# Minibinder interface with a Legionellales ferric uptake regulation protein

The target was the ferric uptake regulation protein from Legionellales.

Target sequence: MSYPVSFLEYCTLLKLRLTSMRKEILYILWQAKKPLKAYEILEALLKINPNAKPPTVYRALLFFVTQNMVHKIESIQSYTLCSEPEKNLFSEVLMVCNSCHEVVETYDAMMQALVLNIAAKNDFKLKQHVIELKGVCHKCAV

Starting minibinder sequence: QITEEEIKEMLDAYFDWLEQEMEQYEEQFENGGESEEEEELYDEALDQEFGELNQLYPELLKLWEELRQ

The two are predicted to dock like this:
Amino acid sequence: MSYPVSFLEYCTLLKLRLTSMRKEILYILWQAKKPLKAYEILEALLKINPNAKPPTVYRALLFFVTQNMVHKIESIQSYTLCSEPEKNLFSEVLMVCNSCHEVVETYDAMMQALVLNIAAKNDFKLKQHVIELKGVCHKCAV
Amino acid sequence: QITEEEIKEMLDAYFDWLEQEMEQYEEQFENGGESEEEEELYDEALDQEFGELNQLYPELLKLWEELRQ
């Protein structure tokens, strides 16, 4: 399989050993430029590897999510690349358009402090997480 | 009679169902394989554990492909 140089450079930044299958899945997400559902990833993968199975796709996505390489966007049941995975942010914010599913990744230290304080007041121990904000982007707002 | 939207919903439900079933095995598959050989062994083990679930996805994908024609 021949990959673009820019993708190979992205892979070296991740500092993780990627098997052939995992690299294929990551490249599918790289090319998409938008969130994909697991079945869309499987469909694309089957064109390259006809023996791919749904559990294999899920296992790879689980690996990517736990390694902070991919975000699972629960509100639209889709997966997208983390734009800056090396930052390993504790409480990243994803703004998700309900119409076009465009996703904007952002971080706000003041919002993180507020969320941590709310959790502490309720004796709730936060783990690394993503905050999804649902709404409509400027292009879809009419 | 089955719409594209209905097939997409069935595919979403299938992967949600799969995720729930696999959560009980998460420790066994938490780490990726260190080599292509190890990865193939994990895939084979998953195939054996989820054989009945794996039988559904070819039918769903076939319907999806037919509808997009």
């Amino acid at each position: 399989m021949s990959y673009p140089v820019s993708f190979l450079e992205y892979c070296t930044l991740l500092k993780l050993r990627l098997t052939s299958m995992r690299k294929e899945i990551l490249y599918i997400l790289w090319q998409a430029k938008k969130p994909l559902k697991a079945y869309e990833i499987l469909e694309a993968l089957l064109k390259i590897n006809p023996n791919a199975k749904p559990p294999t796709v899920y296992r790879a996505l689980l690996f990517f999510v736990t390694q902070n390489m991919v975000h699972k966007i629960e509100s639209i049941q889709s997966y997208t690349l983390c734009s800056e995975p090396e930052k390993n942010l504790f409480s990243e914010v994803l703004m998700v358009c309900n119409s076009c599913h465009e996703v904007v990744e952002t971080y706000d230290a003041m919002m993180q402090a507020l969320v941590l304080n709310i959790a502490a007041k309720n004796d709730f121990k936060l783990k690394q997480h993503v905050i999804e904000l649902k709404g409509v982007c400027h292009k879809c707002a009419v | 009679q089955i719409t594209e939207e209905e097939i997409k919903e069935m595919l979403d439900a299938y992967f949600d169902w799969l995720e729930q079933e696999m959560e009980q095995y998460e420790e066994q598959f938490e780490n990726g394989g260190e080599s292509e050989e190890e990865e193939e062994l994990y895939d084979e083990a998953l195939d054996q554990e989820f054989g009945e679930l794996n039988q559904l996805y070819p039918e769903l994908l076939k319907l999806w492909e037919e509808l997009r024609q």

All structures and binding effects described here were computed, and none was measured.

## The surface around target Tyr39 and Leu42

The first mutant carried Phe15Leu, in binder helix 1, where the phenylalanine ring lay against target Ala38, Tyr39, Leu42 and Pro54. The substitution was predicted to be damaging, and the starting design remained the parent sequence. The mutant could not be placed reliably on the target. Leucine is smaller and lacks a flat ring, so it probably covered too little of this nonpolar patch.

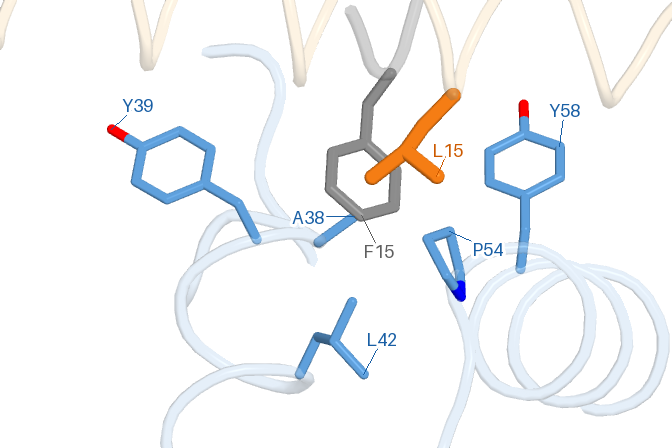
Phe15Leu is shown with target Ala38, Tyr39, Leu42, Pro54 and Tyr58, with the old side chain in gray, the new one in orange and target residues in blue. In every panel, a dashed line is a polar contact in that particular model; the text follows the consensus of the predictions, so the two can differ.

Tyr57Phe removed the hydroxyl from a binder helix 2 ring that rested on target Leu42 and Pro54. Predicted affinity increased, and this mutant became the parent sequence. Phe57 kept those contacts and reached target Tyr39. Elsewhere, binder Phe50 met target Pro55, binder Asp16 hydrogen-bonded to target Gln77, and binder Trp64 traded its hydrogen bond with target Glu43 for packing. A hydroxyl is costly to bury without a partner, which may explain why the plain ring suited this spot.

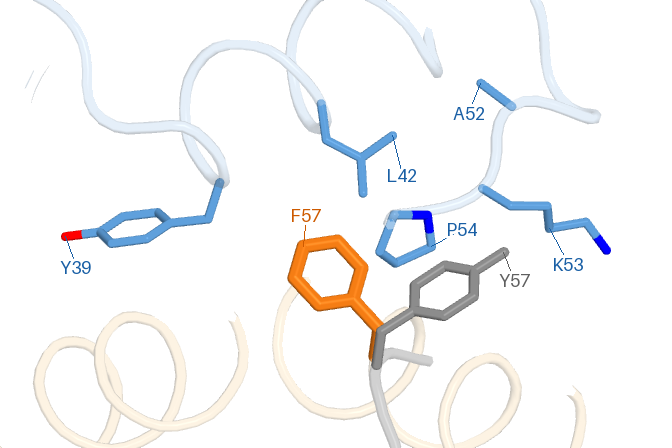
Tyr57Phe is shown with target Tyr39, Leu42, Ala52, Lys53 and Pro54.

One turn along helix 2, Leu61Phe enlarged a binder side chain that touched target Glu43. The predicted effect was negative, so the substitution was dropped. The ring added target Leu46, but binder Asp16 and Phe50 lost their recently gained contacts. In this parent sequence, the extra bulk may have been accommodated at the expense of the fit elsewhere.

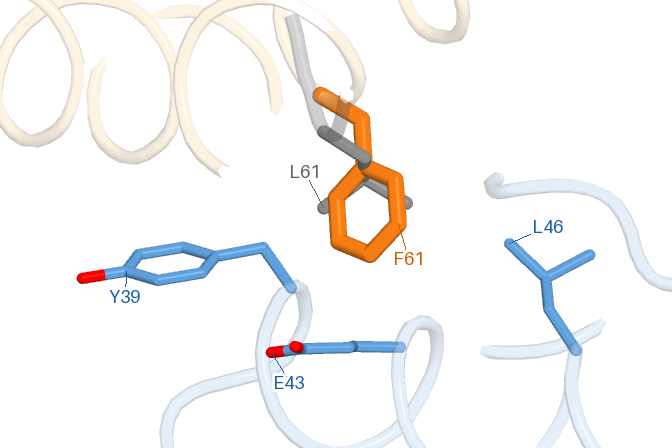
Leu61Phe is shown with target Tyr39, Glu43 and Leu46.

## The target loops at Lys37 and Thr19, and the Pro54 helix

The next mutant combined Asp12Leu and Glu30His. Asp12, in binder helix 1, formed a salt bridge with target Lys37, while Glu30, in the binder's loop, had no lasting target contact. Predicted affinity decreased sharply, and neither substitution was kept. Leu12 lay against target Lys37 and Tyr39 but could not pair with the lysine's charge, and His30 stayed clear of the target. The missing salt bridge was a plausible cause, although this mutant could not separate the two substitutions.

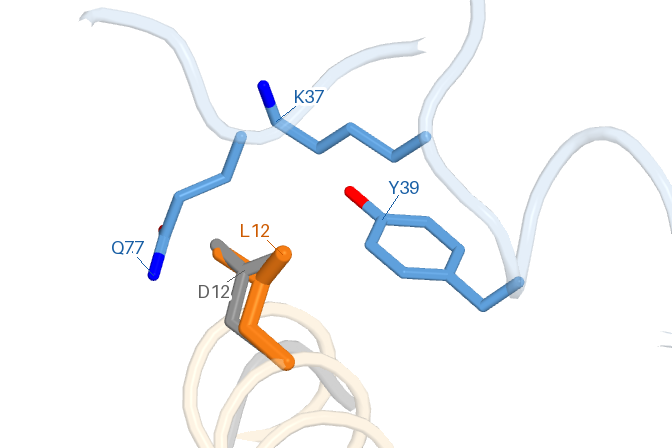
Asp12Leu is shown with target Lys37, Tyr39 and Gln77.

Glu36Asp shortened an acid at the start of binder helix 2 that touched target Thr19 and hydrogen-bonded to target Ser20, including its backbone. It was predicted to be tolerated, with no clear gain, and the parent sequence stood. Asp36 lost Thr19 but preserved the Ser20 bonds. Ser20 begins a target helix, where exposed backbone NH groups welcome a carboxylate, and either acid apparently served.

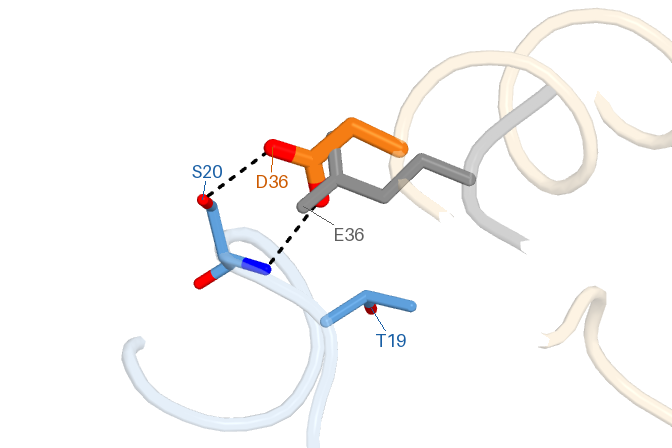
Glu36Asp is shown with target Thr19 and Ser20.

In binder helix 1, Leu18Phe replaced a residue that sat on target Pro54 and Pro55. This was predicted to be damaging and was not adopted. The ring kept both prolines and added target Tyr58, while binder Glu26 and Asp47 gained contacts with target Tyr58 and Lys53, respectively. However, binder Met22 and Phe50 both came away from Pro55. In these surroundings, the ring may have displaced more useful packing than it supplied.

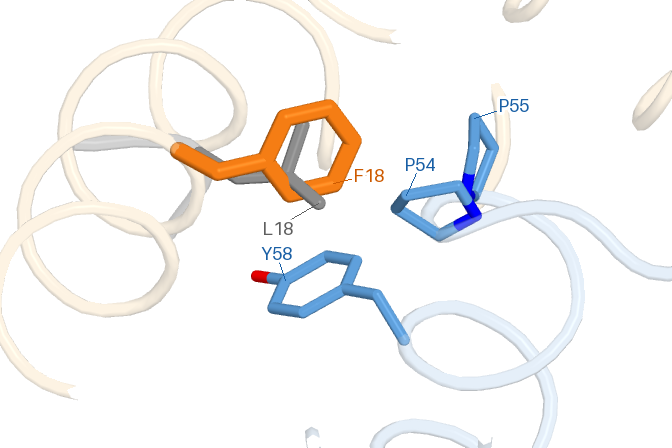
Leu18Phe is shown with target Pro54, Pro55 and Tyr58.

Asp12Phe, made on its own, put an aromatic ring in place of the binder's salt-bridge partner for target Lys37. The predicted effect was strongly negative, and Asp12 stayed. No dependable binding arrangement emerged. Together with the Asp12Leu double mutant, this suggested that hydrophobic bulk could not replace a negative charge beside Lys37.

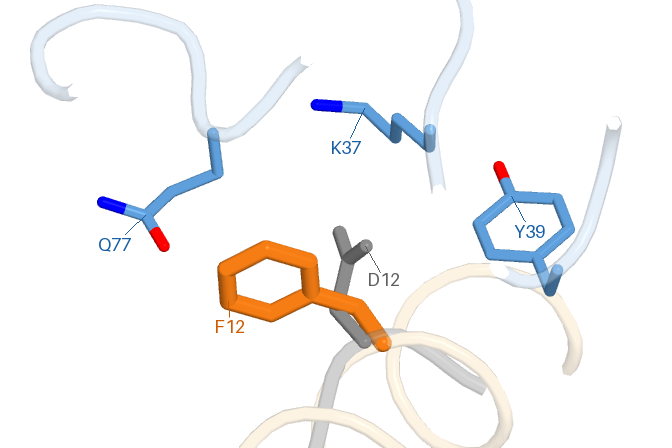
Asp12Phe is shown with target Lys37, Tyr39 and Gln77.

Tyr14Asn and Leu61Met were tested together, altering a helix 1 ring that touched target Pro54 and the helix 2 leucine beside target Glu43. Predicted affinity was essentially unchanged, and the pair was not carried forward. Asn14 made no persistent contact, whereas flexible Met61 spread across target Tyr39, Leu42 and Glu43. A loss at one position may have offset a gain at the other, or both may have mattered little.

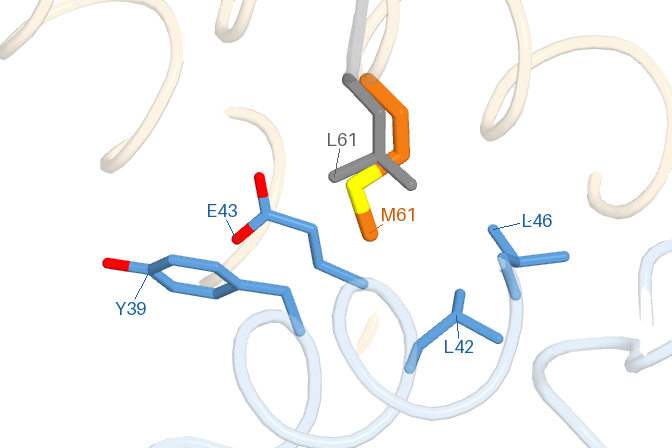
Leu61Met is shown with target Tyr39, Leu42, Glu43 and Leu46.

Phe57Ser exchanged the binder ring lying on target Tyr39, Leu42 and Pro54 for a small polar group. It was predicted to be severely damaging, so Phe57 was retained. Serine had no steady contact with the target, and binder Phe50 also left target Pro55. Taken with the tyrosine comparison, this pointed to a need for a large, wholly nonpolar side chain at position 57.

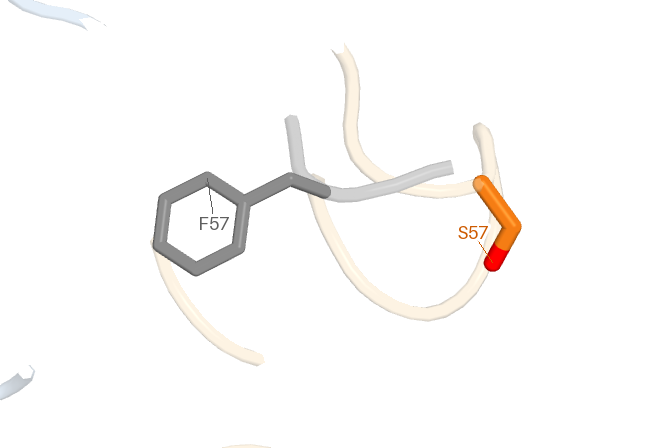
Phe57Ser is shown with the old binder laid onto the new pose and no target residue close enough to be drawn.

## The rim at target Tyr58, Leu62 and Lys72

Glu19Ala trimmed a binder helix 1 residue that leaned on target Tyr58 and formed a salt bridge with Lys72, on a target strand. The predicted effect was neutral, and the parent sequence did not change. Alanine still touched Tyr58 but gave up the charge pair. That salt bridge seemed to contribute little, perhaps because water competed for both partners.

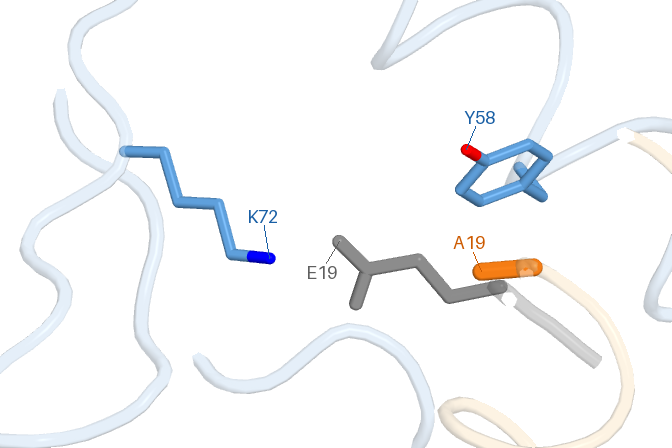
Glu19Ala is shown with target Tyr58 and Lys72.

Near the end of binder helix 1, Glu26Phe changed the residue resting against target Leu62. This substitution was predicted to be tolerated but offered no advantage, and it was left out. Phenylalanine touched the same leucine and found no further partner. The carbon atoms of the glutamate may already have supplied what packing was available there.

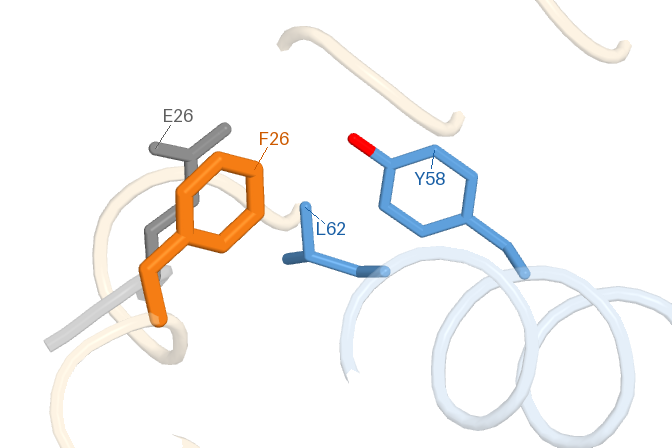
Glu26Phe is shown with target Tyr58 and Leu62.

## Binder helix 2 at target Glu43 and Arg22

Leu61Gly and Trp64Leu together shrank two binder residues on successive turns of helix 2. Both had touched target Glu43, and Trp64 had also covered target Tyr39. Predicted affinity decreased steeply, and the pair was discarded. Gly61 made no stable contact, and Leu64 only grazed Glu43. Lost packing and glycine's tendency to loosen helices could both have contributed, so neither substitution could be singled out.

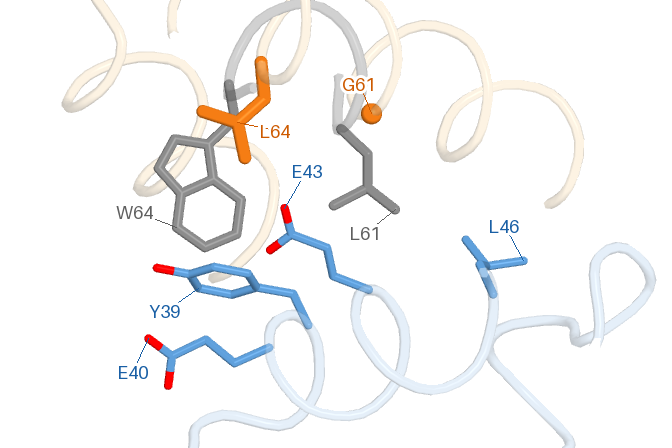
Trp64Leu and Leu61Gly are shown with target Tyr39, Glu40, Glu43 and Leu46.

Glu39Lys reversed a charge early in binder helix 2, where the glutamate hydrogen-bonded to target Thr19 and formed a salt bridge with target Arg22. The predicted effect was negative and large, leaving the parent sequence as it was. The mutant yielded no convincing complex. A lysine facing target Arg22 and nearby Arg59 would likely have been repelled.

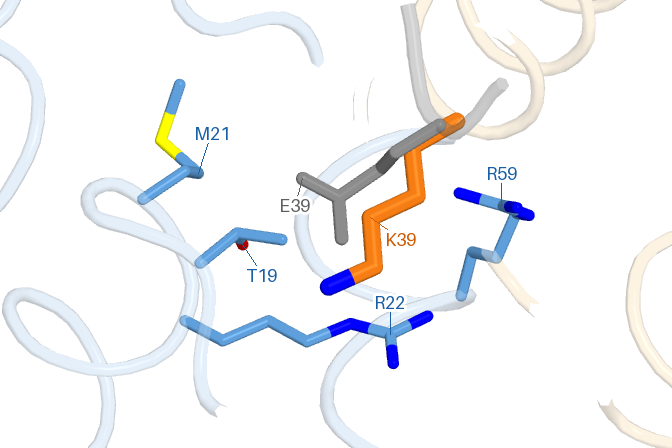
Glu39Lys is shown on the earlier design's pose with target Thr19, Met21, Arg22 and Arg59.

Leu61Gln introduced a polar amide at the binder position next to target Glu43. Predicted affinity decreased, and the leucine stayed. Gln61 merely brushed target Leu46, binder Trp64 stopped packing against target Tyr39 and Glu43, and binder Phe50 left target Pro55. New polar contacts from binder Asp43, Asp47 and Trp64 apparently did not compensate. Position 61 seemed to support the surrounding packing better with a nonpolar side chain.

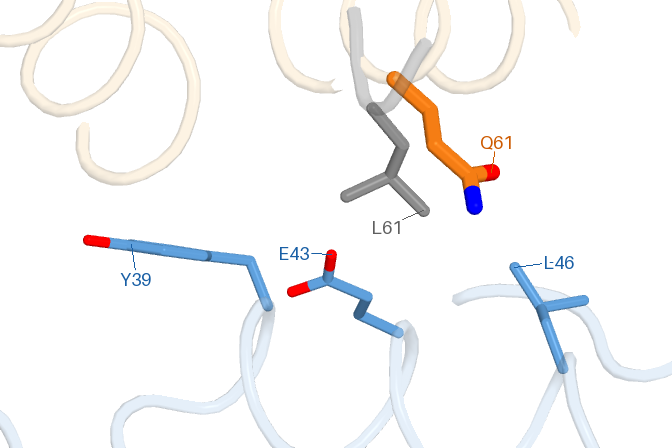
Leu61Gln is shown with target Tyr39, Glu43 and Leu46.

## The nonpolar center and the basic edge

Phe15Trp enlarged the binder helix 1 ring, which in the parent sequence contacted target Ala38, Tyr39 and Pro54. It was predicted to be advantageous and joined Tyr57Phe in a new parent sequence. Trp15 left Tyr39 but kept Ala38 and Pro54, extended to the target's Val57, Tyr58 and Leu61, and hydrogen-bonded to target Tyr79. Binder Glu39 meanwhile lost its salt bridge with target Arg22. The progression from leucine through phenylalanine to tryptophan suggested a pocket that rewarded a broad aromatic surface.

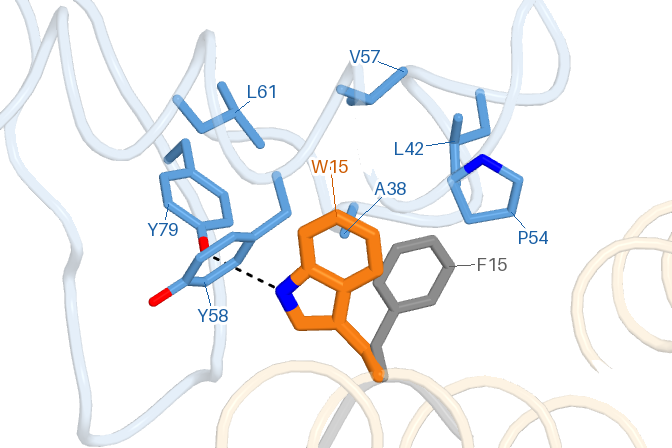
Phe15Trp is shown with target Ala38, Leu42, Pro54, Val57, Tyr58, Leu61 and Tyr79.

Leu18Phe was then paired with Ser35Thr. Binder Leu18 still rested on target Pro54 and Pro55, while Ser35, in the binder's loop, only skimmed target Arg17 and Thr19. Predicted affinity increased, and both substitutions entered the parent sequence.

Phe18 again added target Tyr58, and Thr35 stayed in slight contact with Thr19. Binder Asp12 gained a hydrogen bond to target Tyr39, while binder Trp15 lost its bond to target Tyr79 and its contact with target Leu61. Phe18 had made the same contacts when it was predicted to be damaging, so those alone did not explain the reversal. Neighboring Trp15, the new Thr35 or both may have made the difference.

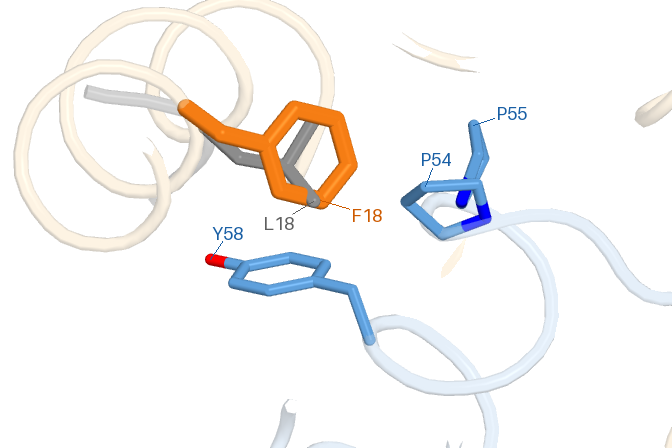
Leu18Phe is shown with target Pro54, Pro55 and Tyr58.

Leu61Phe was made in this parent sequence, where the binder's leucine now touched target Tyr39, Leu42 and Glu43. The predicted effect was positive, and the substitution was carried forward. Phe61 held those contacts and added target Leu46, while binder Trp15 regained target Tyr39 and binder Asp43 reached target Lys53. Unlike in the earlier Leu61Phe mutant, no contacts were lost elsewhere. The intervening substitutions had probably seated the binder so that the ring could fit without disturbing other packing.

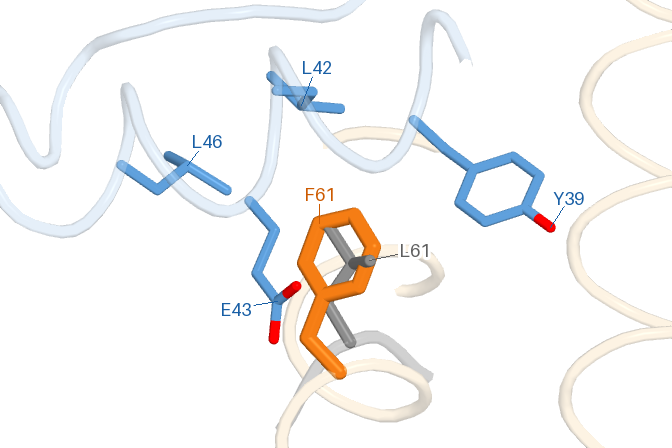
Leu61Phe is shown with target Tyr39, Leu42, Glu43 and Leu46.

Glu39Lys was also tested in the updated parent sequence. Here binder Glu39 hydrogen-bonded to target Thr19, touched target Thr56 and made a backbone hydrogen bond with target Arg59. The substitution was predicted to be damaging, though less so than before, and Glu39 was kept. Lys39 found no steady partner, and binder Glu26 lost its contacts with target Tyr58 and Leu62. A positive charge appeared unsuited to this basic region even when the glutamate it replaced had no salt bridge.

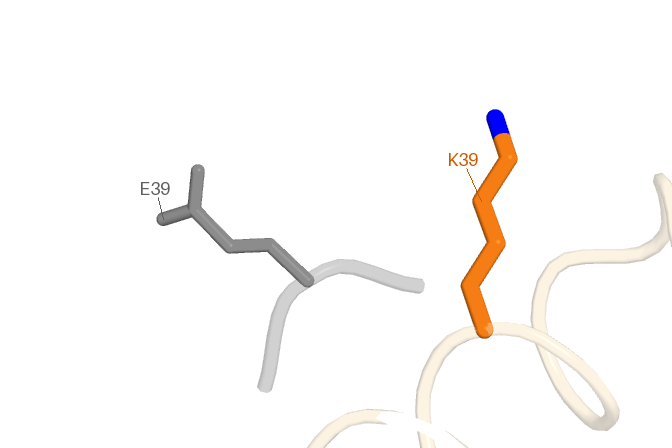
Glu39Lys is shown with the old binder laid onto the new pose and no target residue close enough to be drawn.

## The interface as a whole

The best design carried Phe15Trp, Leu18Phe, Ser35Thr, Tyr57Phe and Leu61Phe. Its predicted affinity was far higher than that of the starting design, and its interface was modelled with confidence.

Final sequence: QITEEEIKEMLDAYWDWFEQEMEQYEEQFENGGETEEEEELYDEALDQEFGELNQLFPELFKLWEELRQ

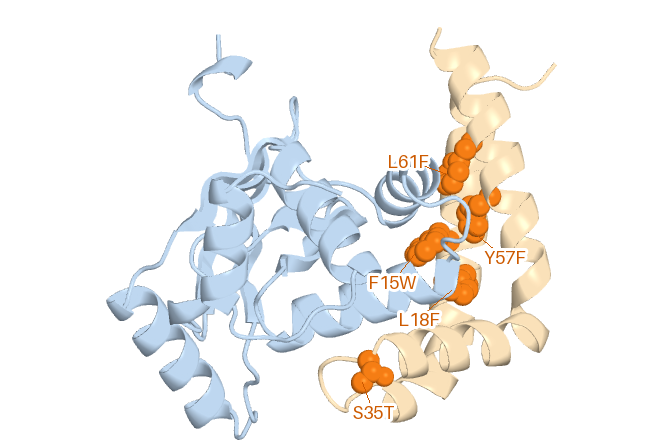
The whole final complex is shown with the target in pale blue, the binder in pale orange and the side chains that differ from the start as orange spheres.

The predictions favored an aromatic center built on binder positions 15 and 57. Tryptophan suited position 15, against target Ala38, Tyr39, Pro54, Val57 and Tyr58, and phenylalanine suited position 57, over target Leu42 and Pro54. Binder Phe61 and Trp64 extended this packing along the target helix bearing Tyr39 and Glu43, and binder Phe18 covered target Pro54, Pro55 and Tyr58. Phenylalanine at 18 and 61 was favored only alongside other substitutions, so bulk at those positions had to be judged in context.

Around that center, the predictions favored acids at binder position 12, facing target Lys37, and at position 39, near target Thr19, Arg22 and Arg59. Either acid served at position 36 beside target Ser20, and positions 19 and 26 accepted the uncharged replacements tried. The choices to avoid, according to the predictions, were a smaller side chain at 15, a small or polar one at 57, a polar one at 61, shrinking 61 and 64 together, a hydrophobic residue at 12 and a positive charge at 39.